# Mutating an antibody Fv against a SAM-dependent methyltransferase

The starting design was an antibody Fv set against a mostly helical surface of a SAM-dependent methyltransferase from a Gammaproteobacteria bacterium. All structures and outcomes here were computed, and none was tested experimentally.

Target: MIADFNDAFHRHKQDCQILYEEKRWANADHLAGLAAECGLKAVMMALGMPVDKKSGSPRSKKYRVHLPAIWNAFQQFVANTHGAILALHLSTPSPFAHPHVWHVAQRYEPQSNFTKAVVDDHLEGLKEVENVYNRAKLAGFI

Starting design: VH: EVQLVESGGGLVQPGGSLRLSCAASGFTFTDNTAHWVRQSPGKGLEWVARIIMNVGYSRYADSVKGRFTISADTSKNTAYLQMNSLRAEDTAIYYCSRNRVMYPRGFAYWGQGTLVTVSS VL: DIQMTQSPILLSASVGDRVTITCRASQDEDNDLAWYQQRTNGSPRLLIYSGSNLYSGVPSRFSGSRSGTDFTLTISSLQPEDEADYYCQQDAEGQYTFGAGTKVEIK

Predicted starting complex, target first:
């Protein structure tokens, strides 16, 4: 089993779109964060981040993290690459950290904890990652 | 500027078929949902179907399910409505509308409509 | 199924009047209700989305508000070009439901 962050980015974003349109807030929110995380990791790989050949995961523990931590890790990683300008397109603090924290463990939480307002705030973060991903693609990194 | 142009309306007998097209131009985003909405004197505005263009995911009103098929050709930025087994109550002006996925702002873009008349 | 009850069916008012149109949803849903204007021989035009947000380019005399399942479109000072039909619309359960419409006439 090998991770493919480009495929996962597009797949999770597309499924997020479906779930949002069906007002399925909890899983829409979960996939929004997974899509954004995969998008950031895909750009990091394109800029030379080493991955494990068997798993496709980042070799460094500091990049083998989830949102919101991967947001700052992305900014630190790209600062030392020819893609450093991409960090300027990510907000500080991350929309996945403020006002509502996104966490991979939320997949176990009850549906009632998730609202359209929470999802909309996290979708601002996904929009920023989409912009970064598209800029990386136009620059020829991906 | 966004432009939506419907075509394919006309006169058809009950039981017949028509295919409507909605060609779009001027969008700065690829993530959009196409809708068909019809208007008749007896029923006012009635939503018919939608498709998330880049995903191909669709939904239908109960009144047309099984008879109508919405589809998309993203390379032509065009949505289609295949209407089969047409009935007199399907007579209406058919509008297409587009909206951005996950950032909904109502039905912001509308075409001028195409008339479908189902009559013997 | 969500049903939208729109009232009044017909409203006759003078230029400068404050007019109010109400739409009641049969179920308590998210604030995804929208308001549309349709002039004679025209296509619907979006005025208000998500209950109260004014769409770009729409005059500020239009506003939307909510109280429970009752949604209100207000025109603070009716103008001659506001003579039209008005519709509410809600997205619920993967379907979109329009109100029956309100015809606004200028005296």
């Amino acid at each position: 089993m090998i991770a493919d962050f480009n495929d996962a980015f597009h797949r999770h974003k597309q499924d997020c779109q479906i779930l949002y349109e069906e007002k399925r807030w909890a899983n829409a929110d979960h996939l929004a964060g997974l899509a954004a995380e995969c998008g950031l990791k895909a750009v990091m790989m394109a800029l030379g981040m080493p991955v494990d050949k068997k798993s496709g995961s980042p070799r460094s523990k500091k990049y083998r993290v989830h949102l919101p931590a991967i947001w700052n890790a992305f900014q630190q990683f790209v600062a030392n690459t020819h893609g450093a300008i991409l960090a300027l397109h990510l907000s500080t603090p991350s929309p996945f950290a403020h006002p509502h924290v996104w966490h991979v463990a939320q997949r176990y939480e009850p549906q009632s904890n998730f609202t359209k307002a929470v999802v909309d705030d996290h979708l601002e973060g996904l929009k920023e990652v989409e912009n970064v991903y598209n800029r990386a693609k136009l620059a020829g990194f991906i | 500027e966004v432009q939506l142009v419907e075509s394919g309306g006309g006169l058809v007998q009950p039981g017949g078929s028509l295919r409507l097209s909605c060609a779009a131009s001027g969008f700065t985003f690829t993530d959009n949902t196409a809708h068909w909405v019809r208007q008749s004197p007896g029923k006012g505005l009635e939503w018919v179907a939608r498709i998330i263009m880049n995903v191909g995911y669709s939904r239908y009103a109960d009144s047309v399910k099984g008879r109508f098929t919405i589809s998309a050709d993203t390379s032509k930025n065009t949505a289609y409505l295949q209407m089969n087994s047409l009935r007199a109550e399907d007579t209406a002006i058919y509008y297409c509308s587009r909206n951005r996925v996950m950032y909904p702002r109502g039905f912001a873009y509308w075409g001028q409509g195409t008339l479908v008349t189902v009559s013997s | 199924d969500i049903q939208m009850t729109q009232s009044p069916i017909l409203l006759s008012a003078s230029v400068g009047d404050r007019v109010t149109i109400t739409c009641r949803a049969s179920q308590d849903e998210d604030n995804d209700l929208a308001w549309y204007q349709q002039r004679t021989n025209g296509s619907p035009r979006l005025l208000i989305y998500s209950g109260s947000n004014l769409y770009s380019g729409v005059p500020s005399r239009f506003s939307g508000s909510r109280s429970g399942t009752d949604f209100t479109l207000t025109i603070s000072s009716l103008q001659p070009e506001d003579e039209a039909d008005y519709y509410c619309q809600q997205d619920a359960e993967g379907q979109y439901t329009f109100g029956a419409g309100t015809k606004v006439e200028i005296k």

Numbering is sequential along each chain. Binder residues carry HC (heavy chain) or LC (light chain), and unprefixed residues belong to the target.

HC M102 lay against C16, Q17, Y20 and L123, while HC I52, HC V55 and HC Y57 covered I18. HC R50 and HC R59 met the acidic patch at E21 and E22, and LC D32 paired with K23 and K116.

## Variant 1: LC A92->G and LC E93->P

Neither original residue had a steady target contact. With both mutations applied, predicted binding was enhanced.

LC P93 rested on K23, LC G92 grazed it, and LC D32 gained packing against K116. Flexible glycine beside rigid proline may have fitted the loop to the surface. This variant became the parent.

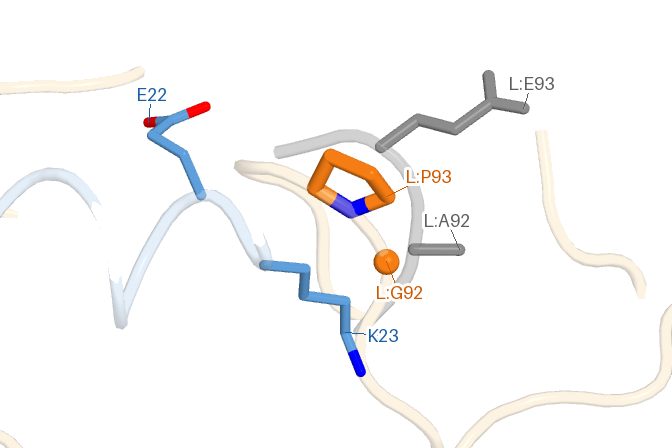
LC E93->P and LC A92->G near E22 and K23, with old side chains gray, new ones orange and target residues blue. In every panel, a dashed line is a polar contact in that particular model; some don't hold up in repeat predictions, and the text doesn't count them.

## Variant 2: HC R50->H and LC P93->D

HC R50 had formed a salt bridge with E22, and LC P93 had rested on K23. The computed consequence was much worse binding.

HC H50 only brushed E21, and LC D93 only brushed K23, whose salt bridge moved from LC D32 to LC D91. Histidine, shorter and mostly neutral, probably could not replace arginine at an acidic patch.

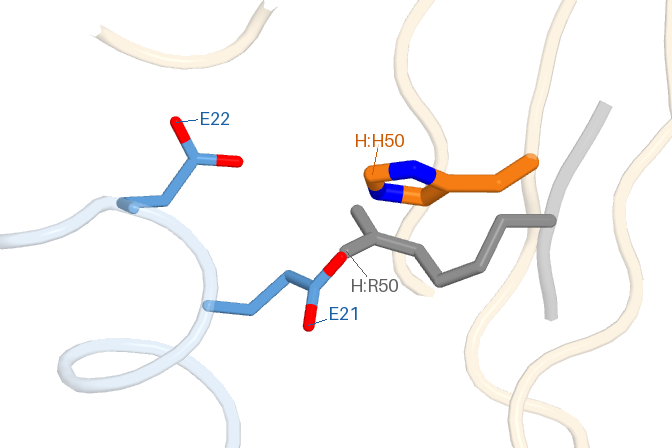
HC R50->H near E21 and E22.

## Variant 3: LC D32->Y and LC G92->S

LC D32 had paired with K23 and K116, while LC G92 had grazed K23. The mutations appeared to impair modelled binding.

LC Y32 lay against K116 without either salt bridge, and LC S92 still grazed K23. Removing a negative charge between two lysines was a likely cost.

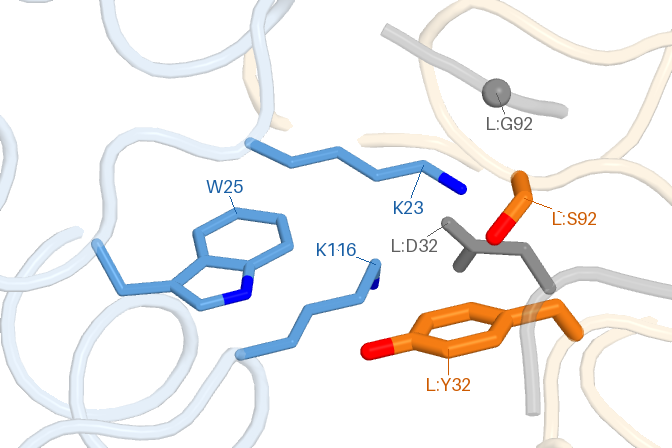
LC D32->Y and LC G92->S near K23, W25 and K116.

## Variant 4: HC M102->N and LC P93->W

HC M102 had covered C16, Q17, Y20 and L123, and LC P93 had touched K23. With these replacements, expected binding was greatly reduced.

The complex was too uncertain for contacts to be read. Polar asparagine may have suited the largely hydrophobic patch poorly, though the bulky tryptophan could also have interfered.

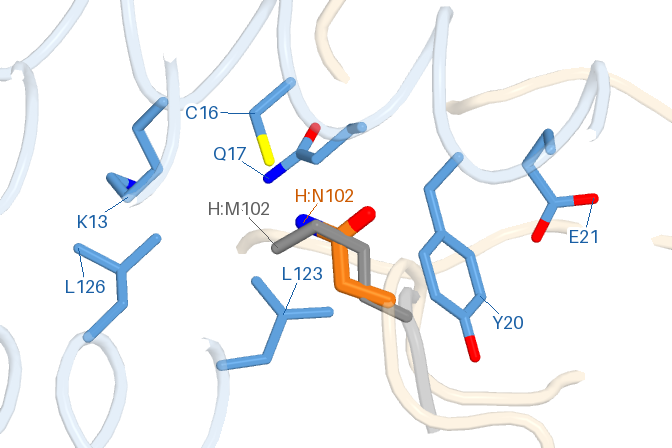
HC M102->N with C16, Q17, Y20 and L123.

## Variant 5: HC M102->W and HC P104->H

HC M102 had occupied that same patch, with HC P104 skimming Y20. For this pair, the prediction was weaker binding.

HC W102 retained Q17, Y20 and L123 but missed C16, and HC H104 made no steady contact. Tryptophan was perhaps too large to seat fully.

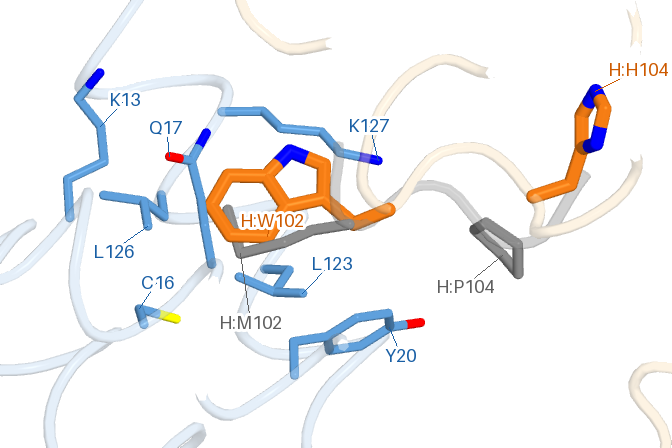
HC M102->W and HC P104->H near C16, Q17, Y20 and L123.

## Variant 6: HC R59->H and LC P93->Y

HC R59 had paired with E22, and LC P93 had leaned on K23. These changes appeared to lower predicted affinity.

HC H59 lost hold of the target. LC Y93 still touched K23, but LC D32 lost its bridge to that lysine. Poorer charge pairing plausibly explained the decline.

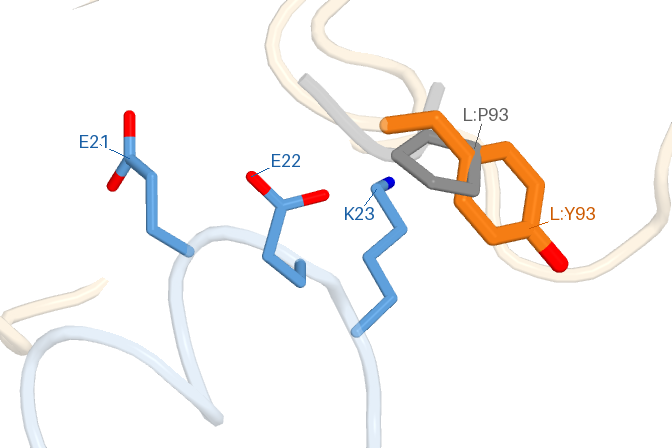
LC P93->Y near E21, E22 and K23.

## Variant 7: HC T33->S and HC M102->F

HC T33 had scarcely reached E21. HC M102 had combined its packing with a backbone hydrogen bond to E21. With both replaced, computed binding was enhanced.

HC S33 hydrogen-bonded to E21, and HC F102 kept C16, Q17, Y20 and L123, though not the backbone bond. Dropping threonine's methyl may have freed the hydroxyl to turn toward E21, while the phenyl ring probably fitted the patch well. The pair went forward as the new parent.

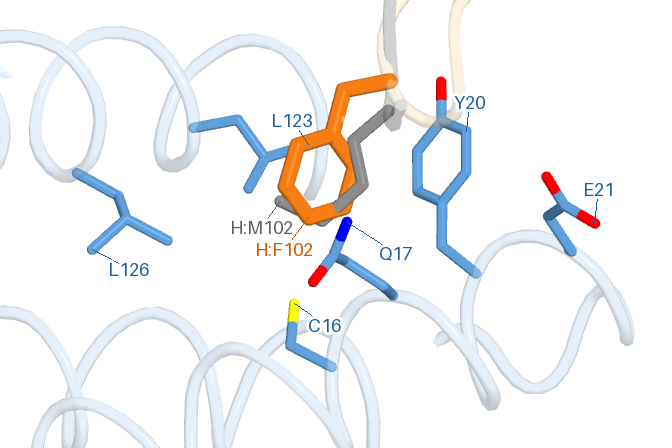
HC M102->F near C16, Q17, Y20 and L123.

## Variant 8: HC F102->L and HC Y103->F

HC F102 had covered the C16 patch. HC Y103 had lain against D120 and L123, with hydrogen bonds to Y20, D120 and E124. The modelled consequence was weaker binding.

HC L102 no longer reached C16, and HC F103 packed against D120, L123 and E124 without those hydrogen bonds. Leucine may have underfilled the patch, although this variant alone could not separate the mutations.

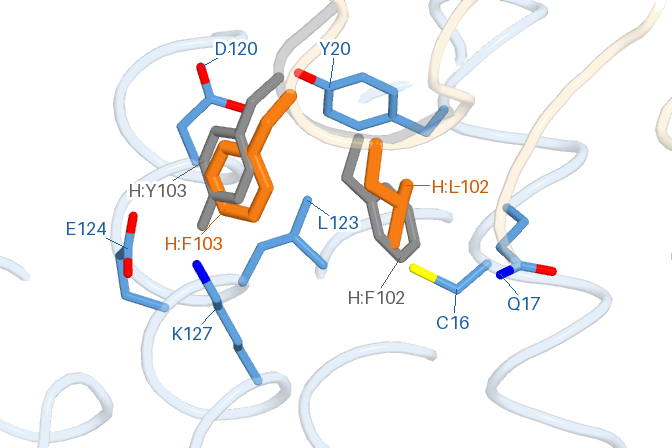
HC Y103->F and HC F102->L near C16, Y20, D120, L123 and E124.

## Variant 9: HC S33->D and HC R59->Y

HC S33 had hydrogen-bonded to E21, and HC R59 had bridged to E22. The substitutions appeared to impair predicted binding severely.

The pose shifted, leaving HC D33 without steady contact, HC Y59 against E21, and HC R50 parted from E22. Adding an acid while removing a base probably made the glutamates harder to approach.

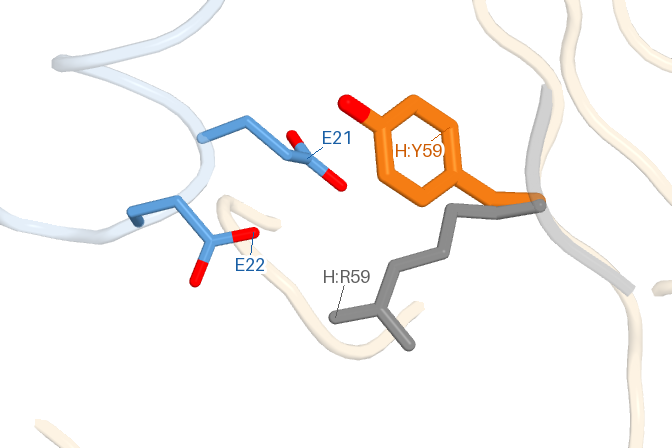
HC R59->Y near E21 and E22, with the old binder laid onto the new pose.

## Variant 10: HC F29->L and HC Y103->F

HC F29 had made no steady contact, whereas HC Y103 had engaged Y20, D120, L123 and E124. With these mutations, binding was predicted to strengthen, and this variant became the parent.

HC F103 packed against D120, L123 and E124, and HC L29 stayed off the target, so the contacts did not explain the gain. The tyrosine hydroxyl seemed dispensable, pointing to HC F102->L as the likelier liability in variant 8.

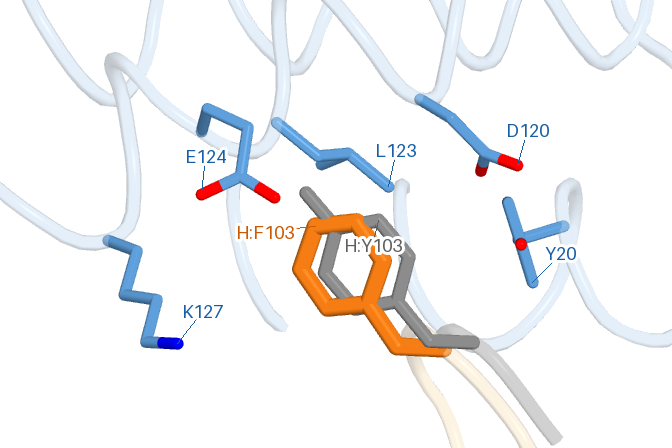
HC Y103->F near D120, L123 and E124.

## Variant 11: HC S33->T and LC G94->D

Both original residues had hydrogen-bonded to E21, LC G94 from backbone to backbone. The computed result was far weaker binding.

Both bonds disappeared, as did the salt bridge from HC R50 to E21. Aspartate may have repelled E21 or distorted the glycine's loop, while threonine again hardly reached that glutamate.

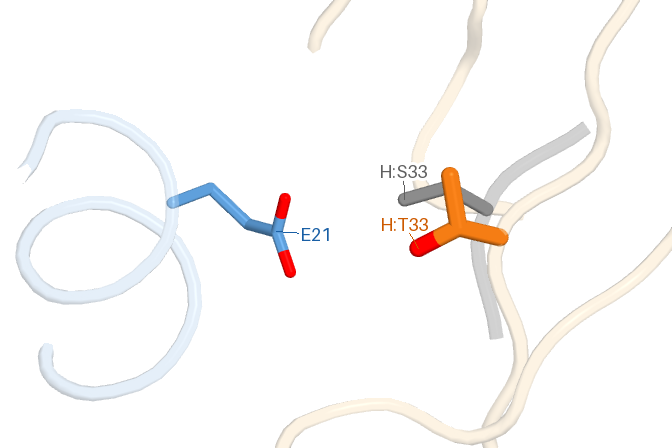
HC S33->T near E21.

## Variant 12: HC N54->T and HC V55->Y

HC N54 had brushed Q14, and HC V55 had sat against Q14 and I18. The pair appeared to weaken modelled binding sharply.

HC T54 grazed Q17, and HC Y55 kept its packing while hydrogen-bonding to the Q14 backbone. However, HC S33 lost E21, HC I52 lost I18 and HC P104 lost Y20. The larger ring may have won a local bond by disturbing the wider fit.

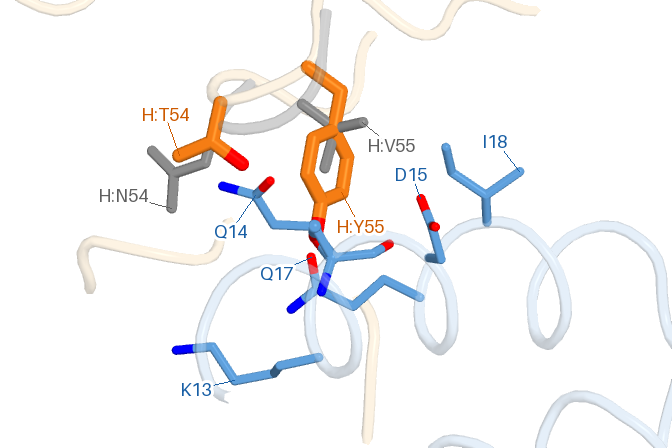
HC V55->Y and HC N54->T near Q14, Q17 and I18.

## Variant 13: LC D30->E and LC Y96->M

LC D30 had paired with K23 and touched K116, while LC Y96 had hydrogen-bonded to E21. With both changed, predicted binding was roughly maintained, and the parent was kept.

LC M96 made no steady contact, and K23 lost its bridges to LC D30 and LC D32. LC E30 still touched K116 and added a hydrogen bond to its backbone, perhaps compensating in part.

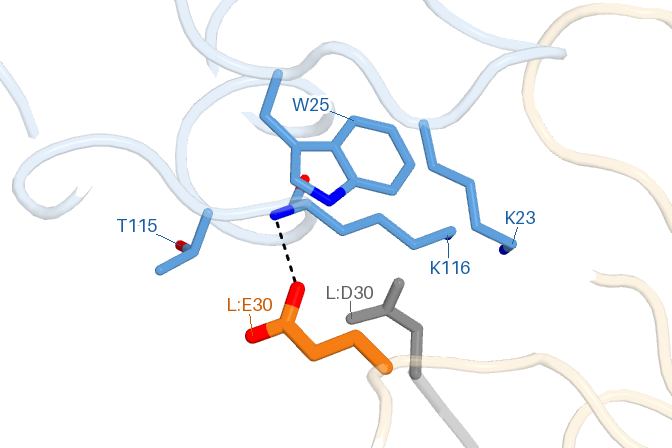
LC D30->E near K23 and K116.

## Variant 14: HC Y57->E and HC F102->L

HC Y57 had covered I18 and hydrogen-bonded to E22, and HC F102 had filled the C16 patch. The expected consequence was a large loss of binding.

In a shifted pose, HC E57 kept I18 but sat close to E21, and HC L102 moved to K13, Q14, Q17 and E130. Charge repulsion and a smaller hydrophobic anchor may have acted together.

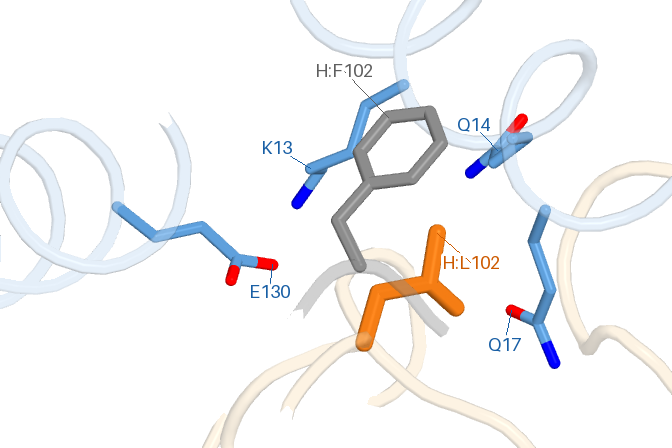
HC F102->L near K13, Q14, Q17 and E130, with the old binder laid onto the new pose.

## Variant 15: HC V101->I and HC F103->L

HC V101 had touched Q17 and E21, and HC F103 had spanned D120, L123 and E124. The mutations appeared to reduce computed binding greatly.

HC I101 kept only Q17, HC L103 had no steady contact, and HC S33 lost its bond to E21. Leucine probably lacked the ring's reach, and isoleucine may have crowded its neighbors.

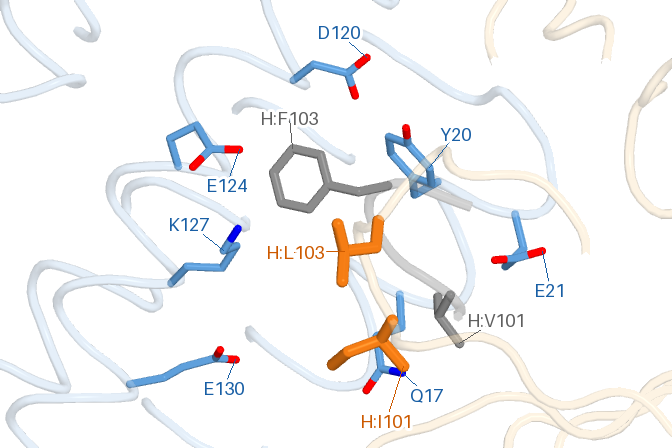
HC F103->L and HC V101->I near Q17, E21, D120 and E124.

## The final design and what the target favored

Variant 10 was the best overall, with predicted binding far better than the start. It carried HC F29->L, HC T33->S, HC M102->F, HC Y103->F, LC A92->G and LC E93->P.

Final design: VH: EVQLVESGGGLVQPGGSLRLSCAASGFTLTDNSAHWVRQSPGKGLEWVARIIMNVGYSRYADSVKGRFTISADTSKNTAYLQMNSLRAEDTAIYYCSRNRVFFPRGFAYWGQGTLVTVSS VL: DIQMTQSPILLSASVGDRVTITCRASQDEDNDLAWYQQRTNGSPRLLIYSGSNLYSGVPSRFSGSRSGTDFTLTISSLQPEDEADYYCQQDGPGQYTFGAGTKVEIK

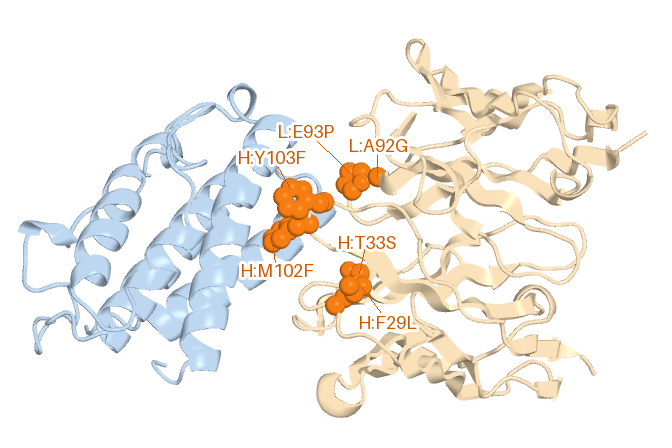
The final complex, with the target pale blue, the binder pale orange and the changed side chains as orange spheres.

Because mutations came in pairs, preferences at single positions remained inferences. The predictions favored phenylalanine at HC 102, against C16, Q17, Y20 and L123, and an aromatic ring at HC 103. Around E21 and E22, they favored arginines at HC 50 and HC 59, with hydrogen bonds from HC S33, HC Y57 and the LC G94 backbone. Compact HC V55 suited Q14 and I18, while LC P93 and acidic LC D32 suited K23.

The predictions disfavored new acids near the glutamates, loss of either arginine, extra bulk at HC 55, and leucine in place of the rings at HC 102 and HC 103.